# Tuning a nanobody against a bleomycin resistance protein

The target is a bacterial bleomycin resistance protein, from a family known for sequestering the antibiotic bleomycin. The site is the exposed face of a helix near its N-terminus, together with nearby strands and loops, and it is rich in charged side chains. The binder is a 113-residue nanobody (VHH).

Target sequence: MPTLKAAIPILPTDDMDKALAFYTERLGFTEKFRDNEKAPKYVGIERDGIELHLVEVTPAKTAKLVASQTMCRFPVDDVDALYKEFNKHKDVIHPNGKLATKPWGTREFGVLDPAGVCLTFFVLS

Starting nanobody: DVQLQASGGGSVQAGGSLRLSCVASQNIDNFYLVGWYRQVPGSQRERVALIFSKRAHYAGSVEGRFTISRDNAKNSIYLQMNNLKPEDSAVYYCRALRNGDYWGQGTQVTVSS

Predicted starting complex, target first:
Amino acid sequence: MPTLKAAIPILPTDDMDKALAFYTERLGFTEKFRDNEKAPKYVGIERDGIELHLVEVTPAKTAKLVASQTMCRFPVDDVDALYKEFNKHKDVIHPNGKLATKPWGTREFGVLDPAGVCLTFFVLS
Amino acid sequence: DVQLQASGGGSVQAGGSLRLSCVASQNIDNFYLVGWYRQVPGSQRERVALIFSKRAHYAGSVEGRFTISRDNAKNSIYLQMNNLKPEDSAVYYCRALRNGDYWGQGTQVTVSS
């Protein structure tokens, strides 16, 4: 019986330099590949076996529109420890996304990436 | 708010060297990207040299000729430019990212053939 192994989100950015710096320096991702050494428009990144792709979207207005409607939810094994890790930098945790227990049965926190993509990290509570 | 002050531009003959400096008004230890971009009139700014993920990243057209460095004790970012070509003539802007996106005012580099 065939099984799906994973889904790989493709996230938009209007500024690949800014996106790569954020995901690698703040969220602990590692770059896996890029489509072009000099001016990448498509890049793969990974952390803890979770793969994401970044795609340049132009113009910047379009990238921000797509990003603002894009959400990724990441189940984690220890949301409090991850929150502590990300909270070492005051520019990562969204002020409205601080760690909290939600009425829909999760304990979670939120991060906005530079383009406006909403990243949520959670455990079932 | 962070203020960035760029300097060190000027006129040189092809094959010459220049060293650009960018001084920040605050400590730059926690910036997740610092670097240099350049722009000729009528064009978009293009990346020249960046530091992020503990590595330097260069545009292909400048690799081997330009060197970016940072001195956190002096809150400064540098660009050493060797073997300059007329195509390197532009206004050079420093950039730094933290919770904001900060740009210097620019410094003109002019390379004569």
């Amino acid at each position: 019986m065939p099984t799906l192994k994973a889904a790989i989100p493709i996230l938009p950015t209007d500024d690949m330099d800014k996106a790569l710096a954020f995901y690698t320096e703040r969220l602990g991702f590692t770059e896996k590949f890029r489509d072009n050494e000099k001016a990448p428009k498509y890049v793969g990144i990974e952390r803890d076996g979770i793969e994401l792709h970044l795609v340049e979207v132009t113009p910047a207005k379009t990238a921000k529109l797509v990003a603002s409607q894009t959400m990724c939810r990441f189940p984690v094994d220890d949301v409090d420890a991850l929150y502590k890790e990300f909270n070492k930098h005051k520019d990562v945790i969204h002020p409205n996304g601080k760690l909290a227990t939600k009425p829909w049965g999760t304990r979670e926190f939120g991060v906005l990436d530079p383009a406006g993509v909403c990243l949520t990290f959670f455990v079932l509570s | 708010d962070v203020q960035l002050q760029a300097s060190g531009g000027g006129s040189v003959q092809a094959g010459g060297s220049l060293r650009l400096s960018c001084v920040a008004s605050q400590n730059i230890d926690n910036f997740y990207l610092v670097g240099w971009y350049r722009q000729v009139p009528g064009s978009q700014r293009e990346r020249v040299a960046l530091i992020f993920s503990k590595r330097a990243h260069y545009a292909g057209s400048v690799e081997g000729r330009f060197t970016i460095s940072r001195d956190n004790a002096k809150n400064s970012i540098y660009l050493q430019m060797n073997n300059l070509k007329p195509e390197d003539s532009a206004v050079y802007y420093c950039r730094a990212l933290r919770n904001g996106d900060y740009w210097g005012q620019g410094t003109q580099v002019t390379v004569s053939s």

Numbering runs sequentially along each chain, with no antibody scheme applied. All the structures and binding outcomes here come from computation, not measurement.

In the starting model, the nanobody's Tyr32, Leu33 and Phe52 lie around Ala21 of the target helix. Its Tyr37, Arg47 and Leu50 meet the target's Asp17, while CDR3 reaches Asp15 and Lys18. Each mutant is compared with the baseline, meaning the best design up to that point.

## CDR1 and CDR2 along the helix

If F31E is engineered into this binder, the target is predicted to find it a far looser partner. The binder's Phe31 only grazes the target's Arg26, and the glutamate mutant cannot be docked with confidence. Such a light contact doesn't explain the loss, though the ring may help shape CDR1.

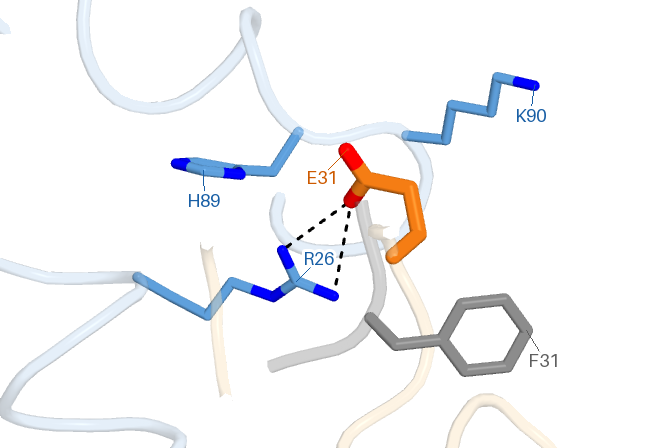
F31E near the target's Arg26, His89 and Lys90, with the old side chain gray, the new one orange and target residues blue. Only one of the repeated predictions is pictured each time, with dashes for its possible hydrogen bonds; the text follows the consensus of the predictions, so the two can differ.

The K54I mutation severely compromises predicted affinity for the target. The binder's Lys54 hydrogen bonds to the target's Glu25 through its backbone, and with isoleucine no reliable complex emerges. Isoleucine has the same backbone atoms, so I suspect that its branching disturbs the CDR2 turn, or that the positive charge is missed beside an acid.

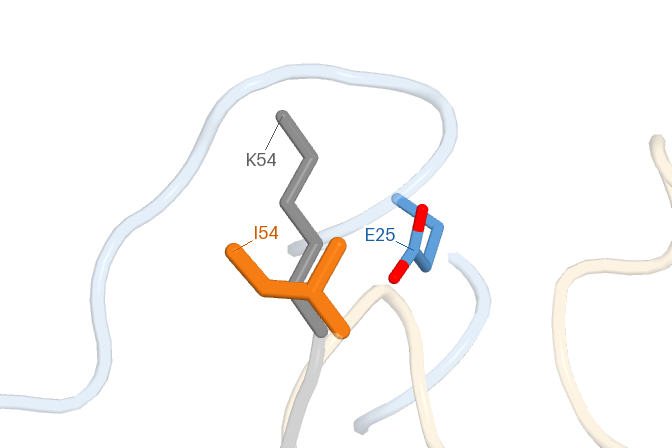
K54I, laid onto the earlier design's pose, beside the target's Glu25.

Should N30D/F52G be made, recognition of the target is expected to deteriorate. The binder's Asn30 makes a backbone hydrogen bond to the target's Arg26, and Phe52 rests on the target's Leu20 and Ala21. The mutant's placement is uncertain. Glycine removes that nonpolar cover and may loosen the loop, but this pair cannot assign the blame.

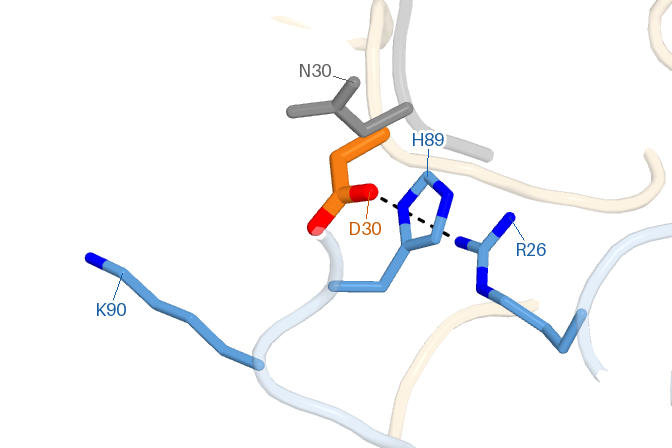
N30D near the target's Arg26, His89 and Lys90.

In the event of F52K, predicted affinity for the target decreases. Again there is no dependable binding geometry. A long, charged lysine is presumably a poor stand-in for a ring lying on the target's nonpolar Leu20 and Ala21, even with Glu25 nearby.

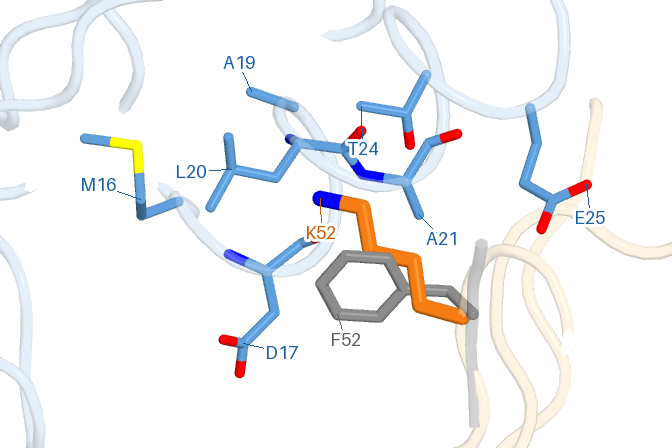
F52K, laid onto the earlier design's pose, with the target's Leu20, Ala21, Glu25 and their neighbors.

The way I read the prediction, S53T/R95M is a large loss for binding. The binder's Ser53 hydrogen bonds to the target's Thr24 and, through its backbone, to Glu25. Arg95 forms a salt bridge with the target's Asp15. Methionine cannot make that bridge, and threonine's extra methyl could crowd the turn, but with no trustworthy model of the complex either could be responsible.

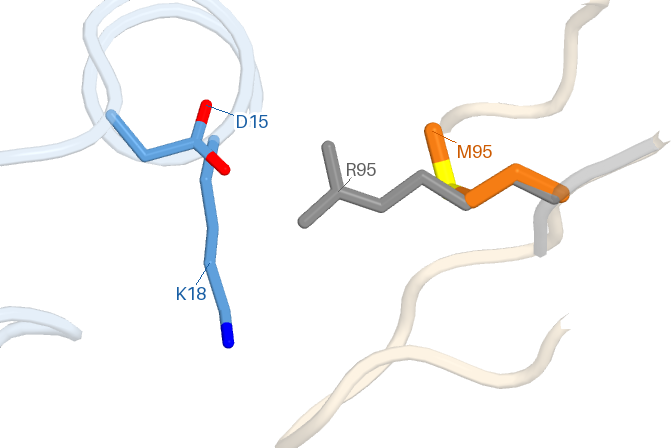
R95M, laid onto the earlier design's pose, near the target's Asp15 and Lys18.

With L33Y/F52Y in place, the target is predicted to be engaged less well than by the baseline. The binder's Leu33 sits against the target's Asp17 and Ala21, and Phe52 against Leu20 and Ala21. Both replacements add bulk and a hydroxyl around the same small alanine, so crowding is plausible, although the mutant's orientation is unresolved.

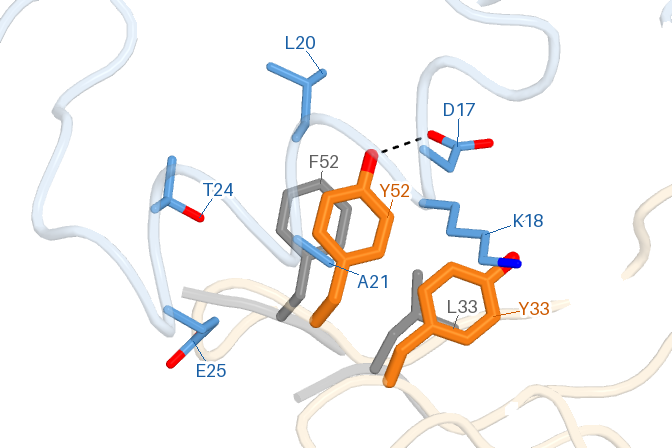
L33Y/F52Y along the target helix, including Asp17, Leu20 and Ala21.

If Y32E/F52V is introduced, the target is expected to find the nanobody a looser partner. The binder's Tyr32 spreads over the target's Ala21, Phe22, Glu25 and Arg26. Glutamate would give up that broad surface and put an acid near Glu25, while valine shrinks the contact at 52. Without a convincing complex, I can't separate the effects.

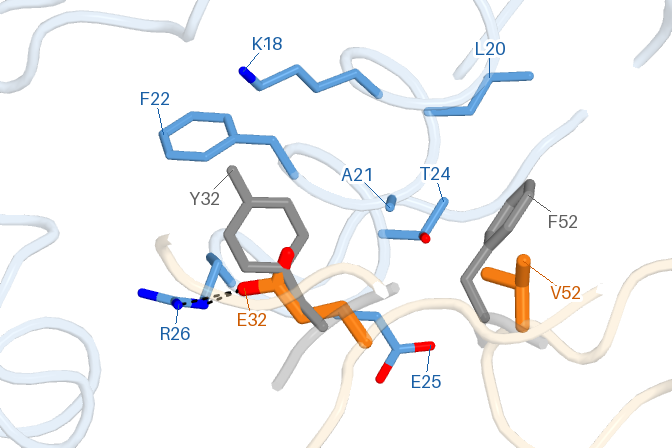
Y32E/F52V facing the target's Ala21, Phe22, Glu25, Arg26 and their neighbors.

The L33F mutation sharply compromises computed affinity. The binder's leucine fits against the target's Asp17 and Ala21, whereas the phenylalanine mutant finds no clear binding mode. Since L33F stands alone here, I infer that the spot suits an aliphatic side chain better than a rigid ring. The starting design is still the baseline.

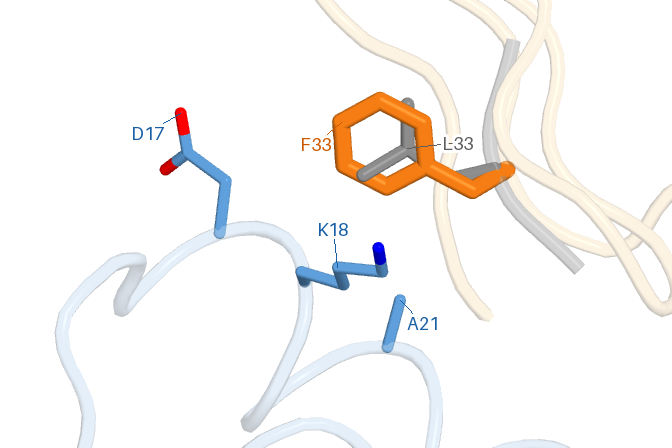
L33F, laid onto the earlier design's pose, against the target's Asp17, Lys18 and Ala21.

## The rim of the site and CDR3

Should N30D/H57Q be made, recognition of the target is predicted to improve. The binder's Asp30 keeps the backbone hydrogen bond to the target's Arg26, now with a complementary charge nearby. Gln57 just reaches the target's Arg34, where histidine had no consistent partner.

Elsewhere, the binder's Ser53 adds a hydrogen bond to the target's Glu25 as Lys54 loses its own. The binder's Glu63 pairs with the target's Lys38, and the Asn99 backbone bonds to the target's Asp91. Neither replacement can take sole credit, and both enter the baseline.

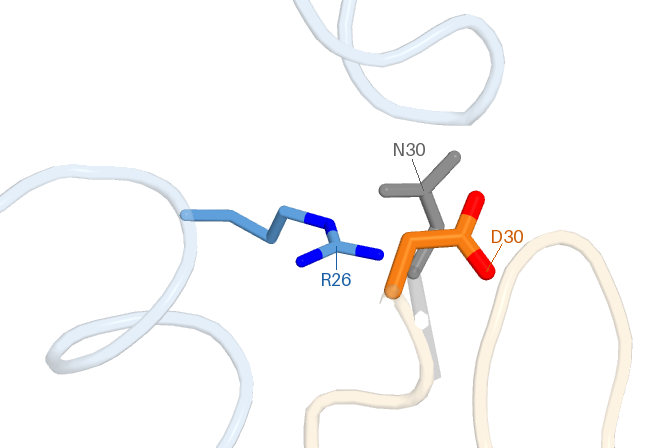
N30D beside the target's Arg26.

In the event of R98W/D101Q, affinity will probably fall steeply, according to the prediction. The binder's Arg98 only brushes the target's Arg26 and Asp91, but Asp101 forms a salt bridge with the target's Lys18. Neutral glutamine forfeits that pairing, and tryptophan may be hard to accommodate. The mutant has no well-defined pose that would tell these apart.

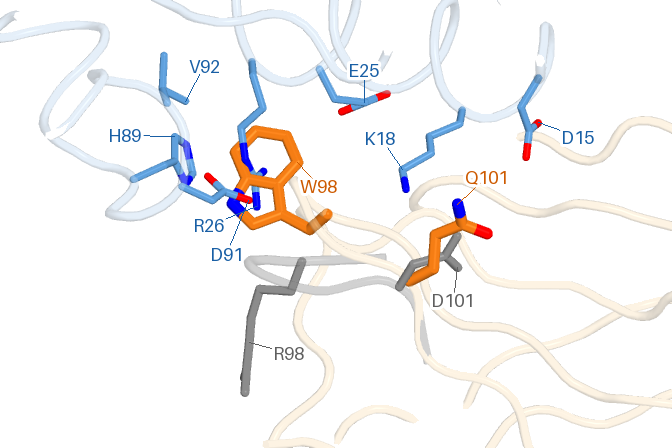
R98W/D101Q, laid onto the earlier design's pose, near the target's Asp15, Lys18, Arg26 and Asp91.

As I see it, R98G is a predicted gain for binding. Glycine makes no steady contact, but the binder's Asp30 now forms a salt bridge with the target's Arg26 and a hydrogen bond to His89, while the bridge from its Glu63 to the target's Lys38 lapses. Removing a bulky positive side chain near the target's Arg26 may relieve repulsion or crowding. Gly98 is carried forward.

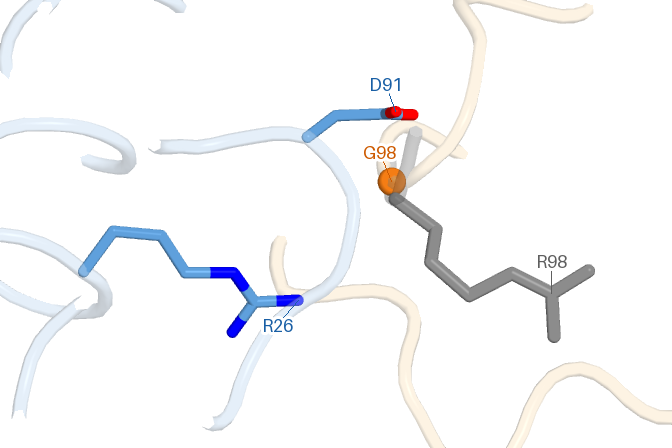
R98G near the target's Arg26 and Asp91.

## Around the target's Glu25 and Asp91

With F52T/L97V in place, the target is engaged better than by the baseline in the prediction. The binder's Phe52 lay across the target's Leu20, Ala21 and Glu25, whereas Thr52 concentrates on Glu25, packing against it and hydrogen bonding to it. Val97 stays against the target's Lys18, as leucine did.

The binder's Tyr32 also extends to the target's Lys18 and Asp91, and Arg55 forms a salt bridge with the target's Glu31, though Asp30 loses its new links to Arg26 and His89. A short hydroxyl-bearing side chain may offer Glu25 something that glycine, lysine, tyrosine and valine did not, but Thr52 is never tested alone. Both replacements join the baseline.

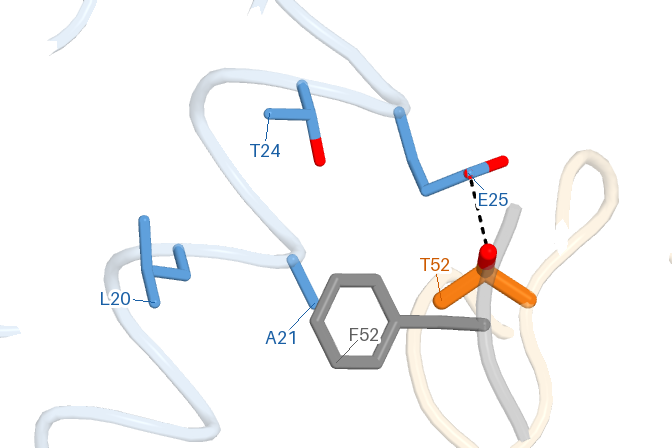
F52T by the target's Leu20, Ala21, Thr24 and Glu25.

If F31Y/Y32N is engineered in, the target is predicted to find the binder a much looser partner. Tyr31 skims the target's Arg26 just as phenylalanine did. Asn32 retains the target's Ala21, Glu25 and Arg26 but no longer reaches Lys18, Phe22 or Asp91, and the binder's Asn99 also comes off Asp91. Losing the broad ring at 32 is the likelier cause, though the pair doesn't prove it.

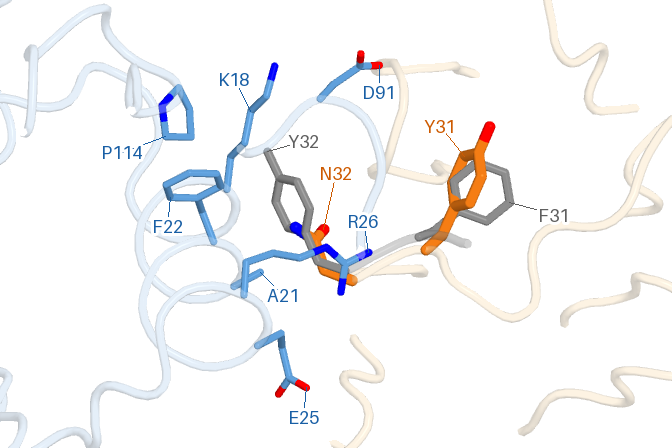
F31Y/Y32N with the target's Lys18, Ala21, Phe22, Glu25, Arg26 and Asp91.

The N99S mutation spares predicted affinity, leaving it about the same. The binder's Asn99 leans on the target's Asp91, while the shorter serine hardly reaches it. That contact seems to contribute little, and the baseline keeps asparagine.

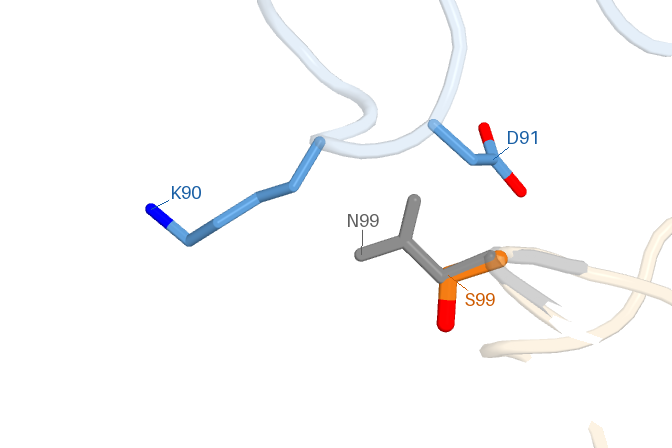
N99S near the target's Lys90 and Asp91.

## CDR2 by the target's strand and loop

Should A56I be made, recognition is expected to improve. Neither alanine nor isoleucine at binder position 56 has a lasting contact with the target, so the effect looks indirect. The neighboring Gln57 gains a hydrogen bond to the backbone of the target's Glu37, while the binder's Tyr32 leaves the target's Lys18. The branched side chain may steady this stretch of CDR2, and Ile56 enters the baseline.

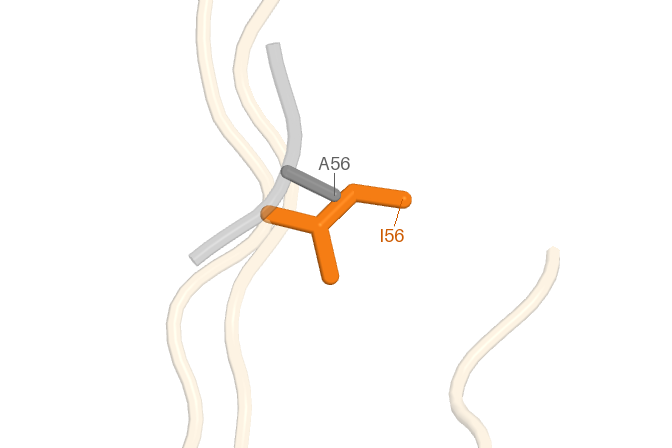
A56I, with no target residue close enough to be drawn.

In the event of I56A/Q57N, predicted affinity decreases. The binder's Gln57 by now hydrogen bonds to the target's Arg34 as well as the Glu37 backbone, and the shorter asparagine holds neither. The binder's Arg55 also loses its bridge to the target's Glu31, though Tyr32 returns to Lys18. Reach probably matters at 57, but undoing A56I could itself account for the drop.

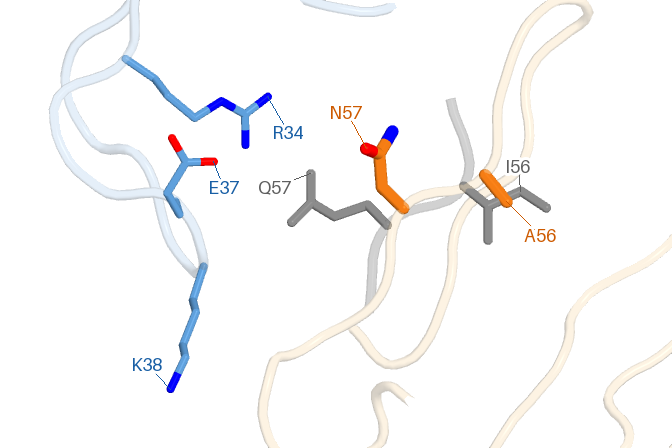
I56A/Q57N near the target's Arg34, Glu37 and Lys38.

To my eye, G98N is a non-event for predicted binding. Glycine and asparagine alike make only glancing contact with the target's Asp91. This suggests that the earlier gain at binder position 98 came from removing arginine more than from glycine's flexibility. The baseline keeps Gly98.

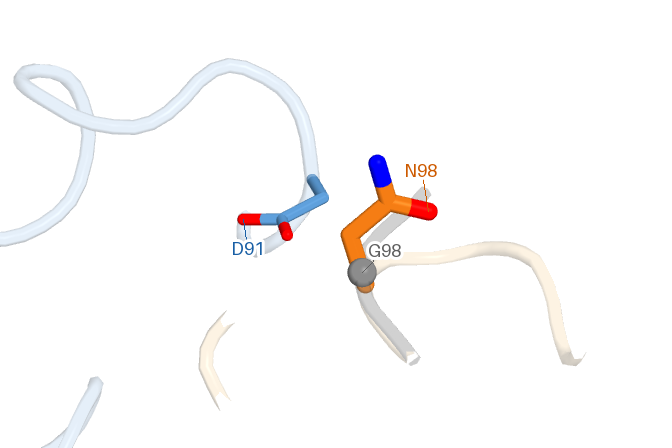
G98N beside the target's Asp91.

With Q57H in place, the modelled engagement of the target is worse than the baseline's. The restored histidine packs against the target's Lys38 and bonds to its backbone, but gives up glutamine's bonds to Arg34 and Glu37. Added packing by the binder's Tyr32 on Lys18 and Lys54 on Glu25 does not compensate. This isolates position 57, where a long, flexible amide seems better able to span strand and loop.

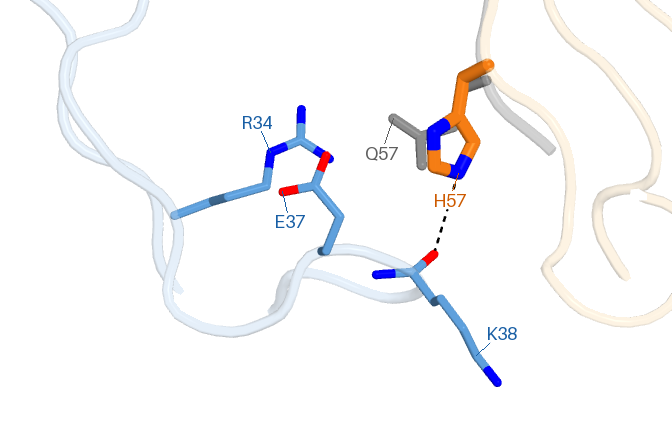
Q57H with the target's Arg34, Glu37 and Lys38.

If L33F/R55N is built into the binder, the target is expected to find it a far looser partner. Phe33 adds the target's Lys18 to leucine's contacts with Asp17 and Ala21, but Asn55 loses arginine's salt bridge to the target's Glu31. The binder's Gln57 also lets go of Arg34 and Glu37, and its Glu63 loses a re-formed bridge to Lys38. L33F fared badly alone earlier, so the loss can't simply be charged to R55N.

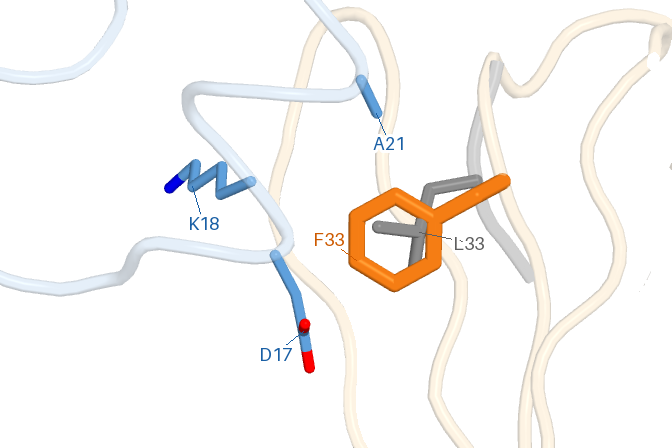
L33F against the target's Asp17, Lys18 and Ala21.

## The interface as a whole

The best design carries N30D/F52T/A56I/H57Q/L97V/R98G. It is predicted to bind far better than the start, and its interface is modelled with confidence.

Final nanobody: DVQLQASGGGSVQAGGSLRLSCVASQNIDDFYLVGWYRQVPGSQRERVALITSKRIQYAGSVEGRFTISRDNAKNSIYLQMNNLKPEDSAVYYCRAVGNGDYWGQGTQVTVSS

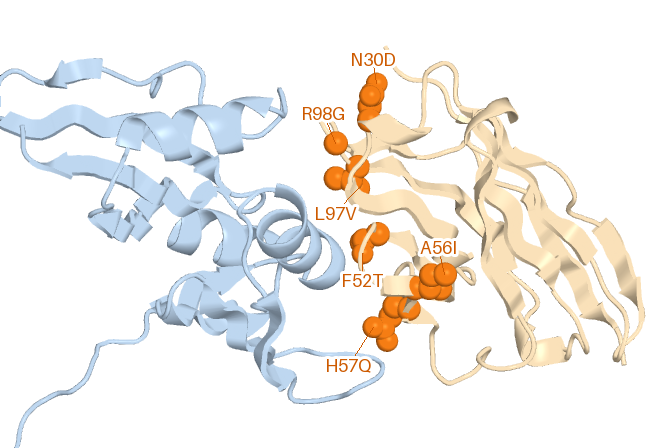
The final complex, with the target pale blue, the binder pale orange and the side chains that differ from the start as orange spheres.

Over the target's Ala21 and Phe22, the predictions favor a broad aromatic at binder position 32 beside a leucine at 33. The target's Glu25 is met by hydrogen bonds from the binder's Thr52, Ser53 and Lys54 backbone, and Arg26 by the backbone of Asp30.

Around that center, the favored design matches charges: the binder's Arg95 with the target's Asp15, Asp101 with Lys18, Arg55 with Glu31, and Glu63 with Lys38. Its Arg47, Tyr37 and Leu50 hold the target's Asp17. None of these is changed alone, so their individual worth is uncertain. The evidence is more direct for glutamine at binder position 57, isoleucine at 56 and a small neutral residue at 98, while 99 accepts asparagine or serine.

The predictions argue against an aromatic ring at binder position 33, glutamate at 31, lysine at 52, isoleucine at 54 and arginine at 98. Mutants that remove the ring at 32 also fare poorly, though always in company with another replacement.